Designing a minibinder against a thiol:disulfide interchange protein

The site on this thiol:disulfide interchange protein from Cytophagales posed a problem of mixed chemistry. A tryptophan, a cysteine and a proline lay among nonpolar loops, backbone groups available for hydrogen bonding, and basic side chains. A 63-residue minibinder had to cover the greasy parts without burying polar groups unpartnered. Every structure here was a model, and every binding outcome was predicted from those models rather than measured.

Target sequence: MKYIYLLTLCTLLMAGCVTNEKSDLEKIELKALNGTTINMSDYKNKIVFINFWATWCKPCIQEMPTIAKAMEQLKDEDVVFLFPSNESVDLIQGFKERRSFDFNYVQAQNMEALNIMALPTTFIFDKSGKLQFSEAGFRDWSKPENIFLITNKTTNP

Starting binder: DEDDYYYYFVMEDSEDKKELTPDYDEFDEEVIYEDENSRIVETYAKNKDGEKKFVGKTIYIKQ

Structure prediction before any mutation:
Amino acid sequence: MKYIYLLTLCTLLMAGCVTNEKSDLEKIELKALNGTTINMSDYKNKIVFINFWATWCKPCIQEMPTIAKAMEQLKDEDVVFLFPSNESVDLIQGFKERRSFDFNYVQAQNMEALNIMALPTTFIFDKSGKLQFSEAGFRDWSKPENIFLITNKTTNP
Amino acid sequence: DEDDYYYYFVMEDSEDKKELTPDYDEFDEEVIYEDENSRIVETYAKNKDGEKKFVGKTIYIKQ
Repeated sequence: MKYIYLLTLCTLLMAGCVTNEKSDLEKIELKALNGTTINMSDYKNKIVFINFWATWCKPCIQEMPTIAKAMEQLKDEDVVFLFPSNESVDLIQGFKERRSFDFNYVQAQNMEALNIMALPTTFIFDKSGKLQFSEAGFRDWSKPENIFLITNKTTNP
Repeated sequence: DEDDYYYYFVMEDSEDKKELTPDYDEFDEEVIYEDENSRIVETYAKNKDGEKKFVGKTIYIKQ
């Protein structure tokens, strides 16, 4: 009879989790550079790569070419790349205009609430919007092991 | 040699960065600590009045 209570309790807890809860991805608050709120639920069924940066962050800037190479390698994959900074739109726009990267630059609204204090910080969300990767610091995203980290595919060089 | 290091930028938690000029190639770096295993570099950017402001530091840790 003990194990019947345990199964029943687990079933009730699982039923309580079937609600309209925000996914991990939907907790990220972003605006387009024109001030429009980005609806993160629009990226459902896609892998989402989010790279938090700043215009004065040398490791961020050094990482960007490696991400551009990763984006080219993944151009046929269903991966969205977003580049939020909490800086003013003028600073972000100026950086965008002086660089040749074809990046989705956006403005982060809640970096402090996300406890992002070190840059660059990369989040990767799976197709269900669940956080699968969170790490600060420079990473060469063009390396095969990091490409497979983004797609969650088995590596076989 | 950066391939030998894990490194990241630590932001200065300040509203002053919102007043920085949009010229992102005009910032200064100063090495404030270095030994055989680590390096700390401070970054300063200009605000709209032309004053240099501390914006954060890069921490390098040898792997």

In the starting model, the binder's first strand ran along the site, pairing its backbone with the target's F138 and L119. Each mutant was made from the incumbent, the best design up to that point, and compared with it.

Mutant 1. The substitution was E to I at position 29, in the binder's second strand, where the glutamate had formed a salt bridge with the target's K58. When it was put into the binder, predicted affinity fell sharply. The mutant could not be placed reliably on the target, so its contacts were unknown. Isoleucine cannot pair with a lysine's charge, which probably mattered.

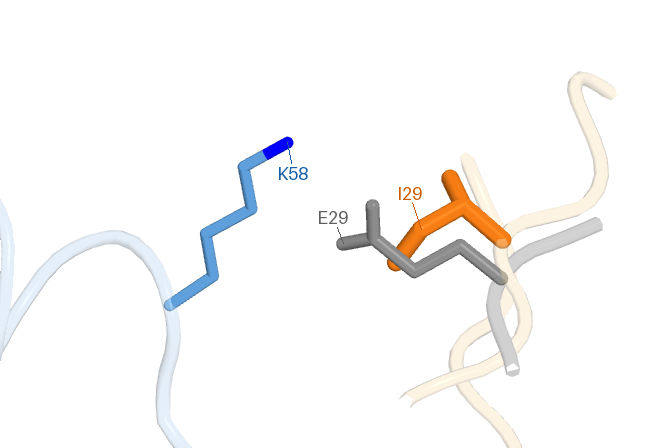
E to I at position 29 near the target's K58, with the old side chain gray, the new one orange and target residues blue. These views use one predicted model apiece and draw its polar contacts as dashes; the description keeps to bonds found in a majority of the models.

Mutant 2. F to L at position 9 altered a first-strand residue that had packed against the target's W56, C57, P59 and L119 and paired with the L119 backbone. The prediction placed this mutant far below the incumbent. Leucine only grazed the target's W56, M117 and A118, the binder shifted, and the strand lost its hydrogen bonds to the target's A136 and F138. A branched aliphatic side chain apparently could not hold the strand in place.

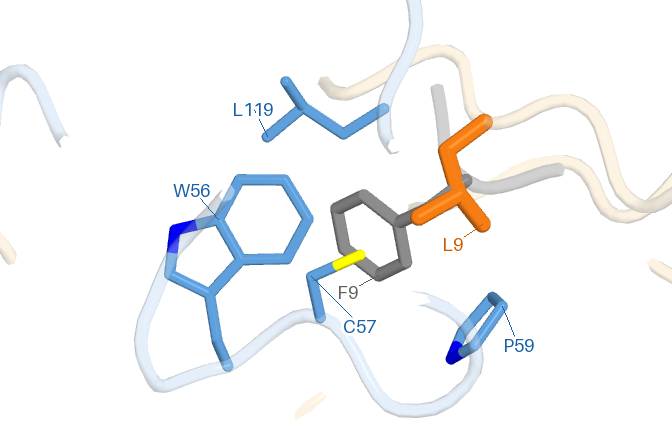
F to L at position 9, with the target's W56, C57, P59 and L119.

Mutant 3. F to Y at position 9 added a hydroxyl to that same ring beside the target's W56, C57 and P59. This mutant was predicted to be a worse binder than the incumbent. Tyrosine kept those three contacts and the backbone pairing, but no longer packed against the target's L119. Its hydroxyl found no partner on the target and may have been awkward to accommodate.

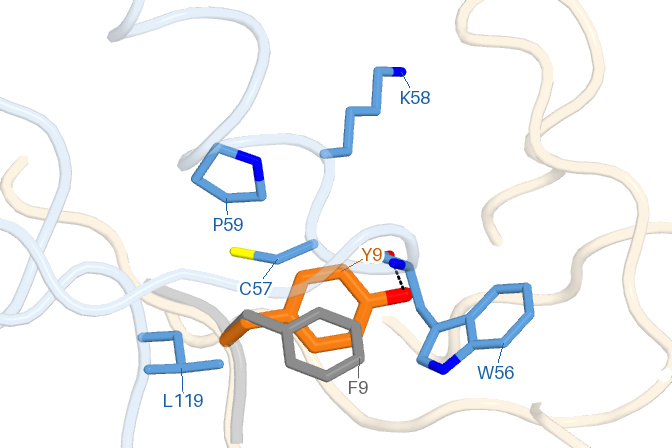
F to Y at position 9, with the target's W56, C57, K58, P59 and L119.

Mutant 4. M to P at position 11 changed a loop residue that had lain against the target's W56, M117 and L119. Swapped into the incumbent, it boosted predicted binding and was carried forward. Proline touched only W56, while the binder's D25 and F27 gained packing against the target's R98 and I61, respectively. A stiffer loop may have helped seat the binder, since proline's own contacts did not explain the gain.

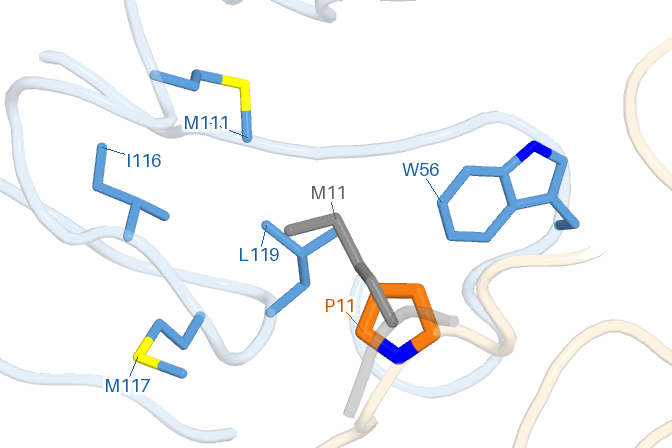
M to P at position 11, with the target's W56, M111, I116, M117 and L119.

Mutant 5. D to G at position 25 removed a second-strand side chain that had packed against the target's R98 and formed a salt bridge with it. Introducing it left predicted affinity about the same, and the incumbent stayed. Glycine made no lasting contact, but the binder's Y24 settled against R98. The salt bridge seemed dispensable, perhaps because water competes well for such charges.

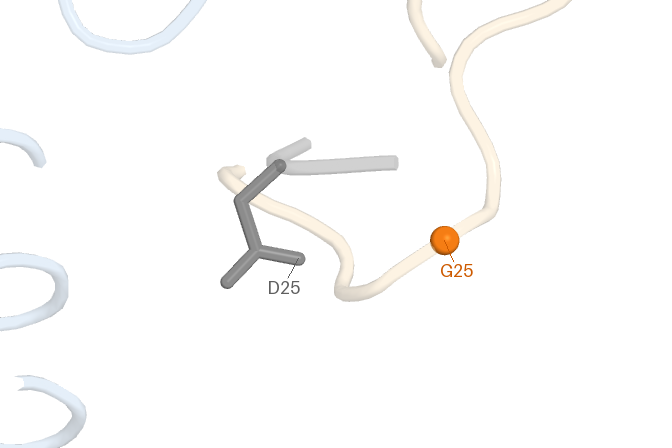
D to G at position 25, with the old binder laid onto the new pose and no target residue near enough to draw.

Mutant 6. P to D at position 22 replaced a loop proline that had touched the target's D90 and hydrogen-bonded through its backbone to the target's R98. With aspartate in place, predicted affinity roughly held, and the substitution was not kept. The D90 contact went but the hydrogen bond survived, suggesting that the backbone mattered more here than the side chain.

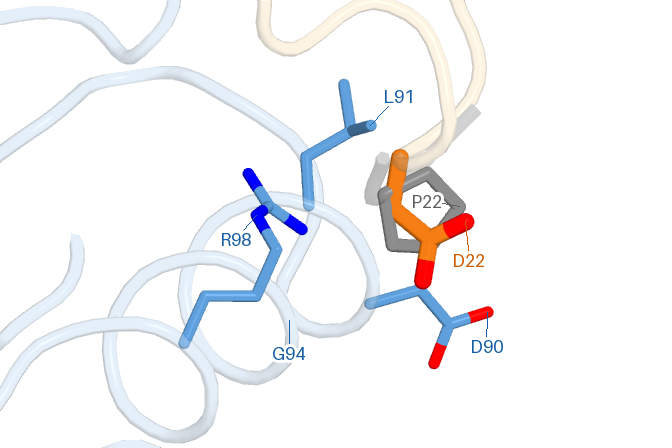
P to D at position 22, with the target's D90, L91, G94 and R98.

Mutant 7. Y to S at position 24 shrank a loop residue that had no persistent target contact in the incumbent. The prediction put the mutant about level with the incumbent, which was retained. Serine brushed the target's W56 and R98, and the binder's D25 gained a salt bridge with the target's R99. Contacts on W56 passed from the binder's P11 to its A45. The ring had probably contributed little.

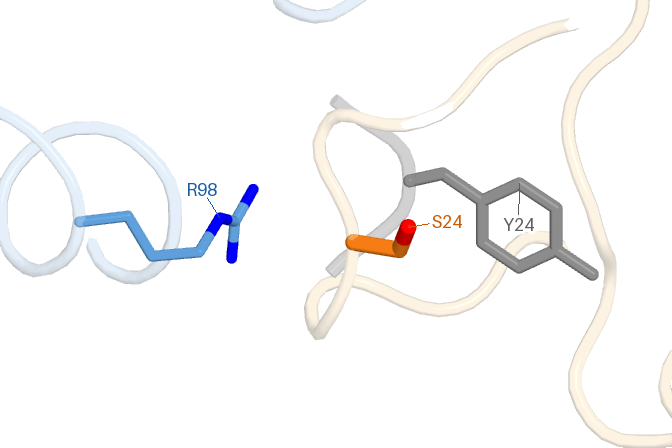
Y to S at position 24, with the target's R98.

Mutant 8. This mutant combined F to Q at position 9 with F to Y at position 54. The binder's F9 had packed against the target's W56, C57 and P59, while its F54, in the fourth strand, had no stable contact. The mutant was predicted to bind better and became the incumbent. Glutamine preserved the packing and the backbone pairing with the target's L119, and added hydrogen bonds to the backbone of W56 and K58. The binder's Y54 stayed off the target. An amide satisfying backbone groups was a plausible cause, but neither substitution was tested alone.

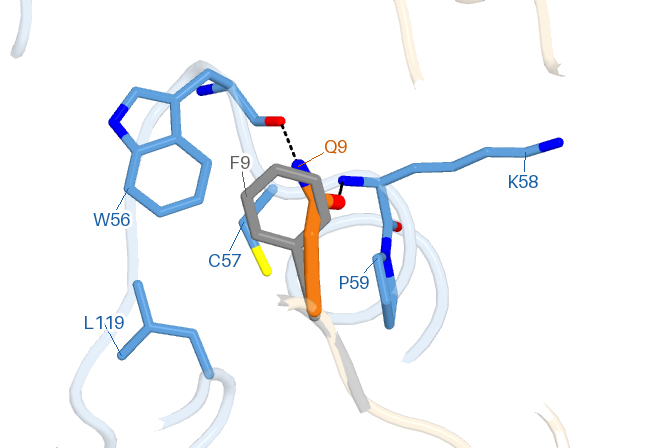
F to Q at position 9, with the target's W56, C57, K58, P59 and L119.

Mutant 9. F to D at position 27 replaced a second-strand ring that had rested against the target's W56, K58 and I61. Swapped into the incumbent, it severely impaired predicted binding. No dependable arrangement of the complex emerged. Although aspartate might have paired with K58, the patch probably needed a broad nonpolar face that a small, charged group could not supply.

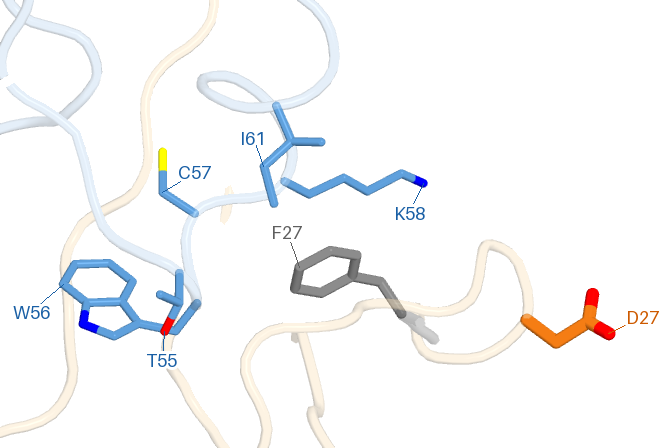
F to D at position 27, with the mutant laid onto the earlier design's pose beside the target's T55, W56, C57, K58 and I61.

Mutant 10. K to A at position 17 came with N to D at position 47. The binder's helical K17 had packed against the target's W56, and its N47, in the third strand, had made no sustained contact. Introducing the pair greatly lowered predicted affinity. Neither new residue engaged the target, and the binder's D25 lost its salt bridge with the target's R98. Lysine's long chain can cover a tryptophan ring, so its removal may have hurt, but D47 could also have been responsible.

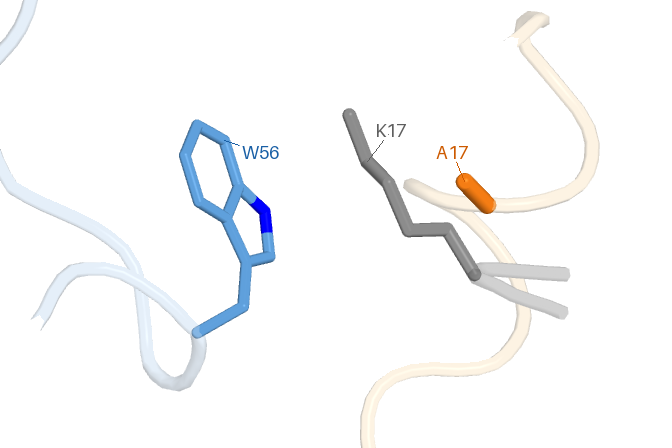
K to A at position 17, with the target's W56.

Mutant 11. P to M at position 11 restored the original residue where proline had touched only the target's W56. With methionine back, predicted affinity rose, and this mutant became the incumbent. Methionine now reached the target's W56, M111, I116, M117, A118 and L119, and paired with the M117 backbone, to which proline cannot donate a hydrogen bond. The reversal of mutant 4 suggested that context mattered: with Q9 and Y54 in the binder, methionine apparently sat better in this nonpolar patch.

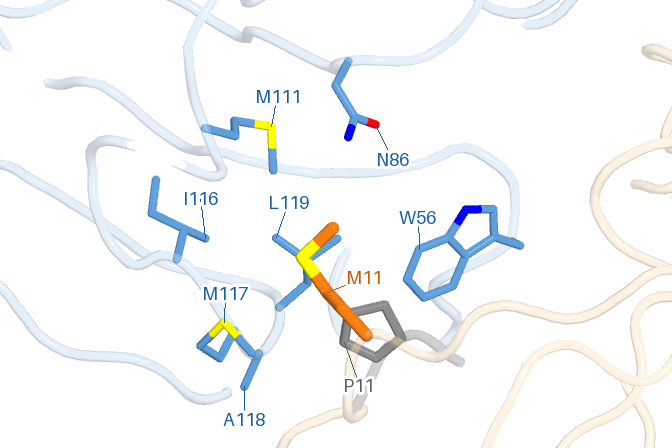
P to M at position 11, with the target's W56, N86, M111, I116, M117, A118 and L119.

Mutant 12. Q to Y at position 9 replaced the amide that had hydrogen-bonded to the backbone of the target's W56 and K58. The prediction placed this mutant far below the incumbent. Tyrosine still packed against the target's W56, C57 and P59 and paired with its L119, but the amide's hydrogen bonds were gone, as was contact between the binder's L20 and the target's L91. This supported the inference that glutamine's polar bonds were valuable.

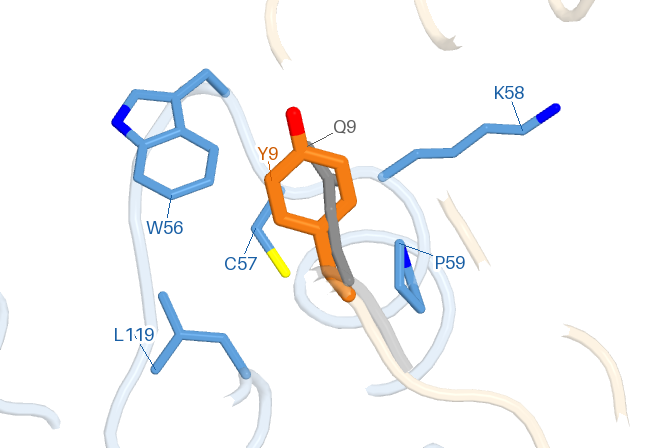
Q to Y at position 9, with the target's W56, C57, K58, P59 and L119.

Mutant 13. V to T at position 10 was paired with K to P at position 17. The binder's first-strand V10 had only skimmed the target's W56, M117 and A118, while its K17 had packed against W56. The mutant was predicted to be a much worse binder than the incumbent. Threonine made the same faint contacts, proline made none that lasted, and the binder's K18 moved against W56. Proline may have disrupted the helix, though the two effects could not be separated.

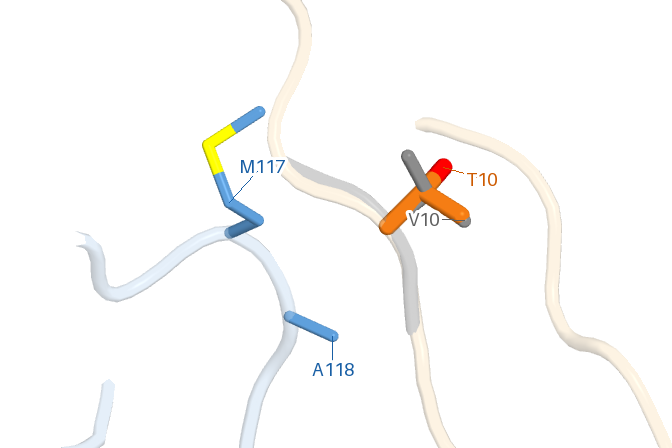
V to T at position 10, with the target's M117 and A118.

Mutant 14. P to A at position 22 changed the loop residue that by then lay against the target's L91 and G94, with a backbone hydrogen bond to its R98. Swapped in, alanine hardly altered predicted binding, so the incumbent stood. It kept the G94 contact and the hydrogen bond, although both it and the binder's L20 lost touch with L91. As in mutant 6, the side chain seemed secondary.

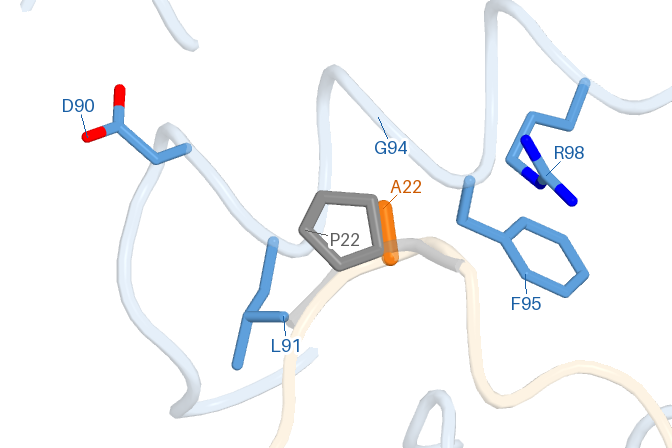
P to A at position 22, with the target's D90, L91, G94, F95 and R98.

Mutant 15. L to F at position 20 accompanied F to A at position 27. The binder's loop residue L20 had packed against the target's W56 and L91, and its F27 against the target's W56, K58 and I61. Introducing both lowered predicted affinity steeply. The new phenylalanine only grazed the target's T55 and L91, alanine lost hold of the target, and nearby binder residues rearranged around W56. Losing the ring at 27 fitted mutant 9, but the added bulk at 20 could also have contributed.

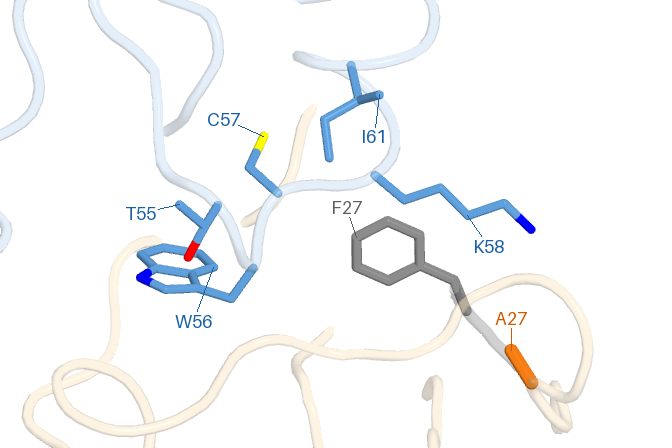
F to A at position 27, with the target's T55, W56, C57, K58 and I61.

Mutant 16. D to F at position 25 replaced an aspartate that had a salt bridge with the target's R98 and a backbone hydrogen bond to its R99. With phenylalanine in the binder, predicted affinity was about unchanged, and the incumbent remained. The ring packed against R98, possibly offsetting the lost polar bonds, though glycine's earlier result suggested that this position simply demanded little.

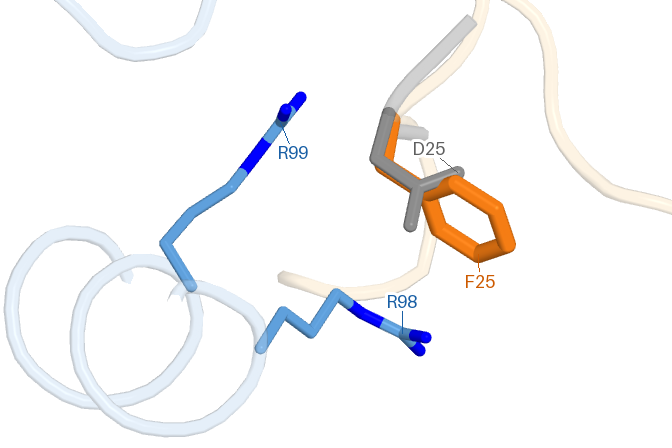
D to F at position 25, with the target's R98 and R99.

The best design was mutant 11, which had a confidently modelled interface and was predicted to bind far better than the start. It differed from the start only by F to Q at position 9 and F to Y at position 54.

Final binder: DEDDYYYYQVMEDSEDKKELTPDYDEFDEEVIYEDENSRIVETYAKNKDGEKKYVGKTIYIKQ

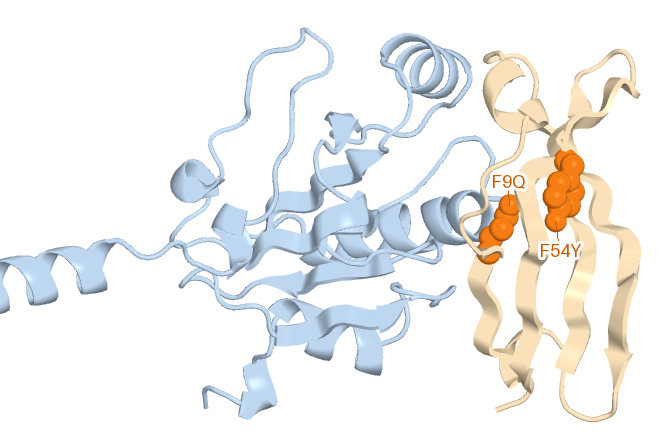
The whole final complex, with the target pale blue, the binder pale orange and side chains that differ from the start as orange spheres.

The predictions favored a binder that laid its first strand along the target, with backbone bonds from Y7, Q9 and M11 to the target's F138, L119 and M117, respectively. At binder position 9 they favored glutamine, which could both pack and bond to the target's backbone, and disfavored leucine and tyrosine. Alongside that glutamine, position 11 did best with a long, flexible, nonpolar methionine. The second strand appeared to need an aromatic ring at 27 against the target's W56, K58 and I61, and an acid at 29 for K58.

The binder's K17 and L20 also covered the target's W56 and seemed worth keeping, although they were changed only in paired substitutions. Binder positions 22, 24 and 25 tolerated every replacement tried. Above all, the predictions argued against stripping side chains from around the target's W56 without regard to context, putting a small or charged residue at binder position 27, or removing the charge partner of the target's K58.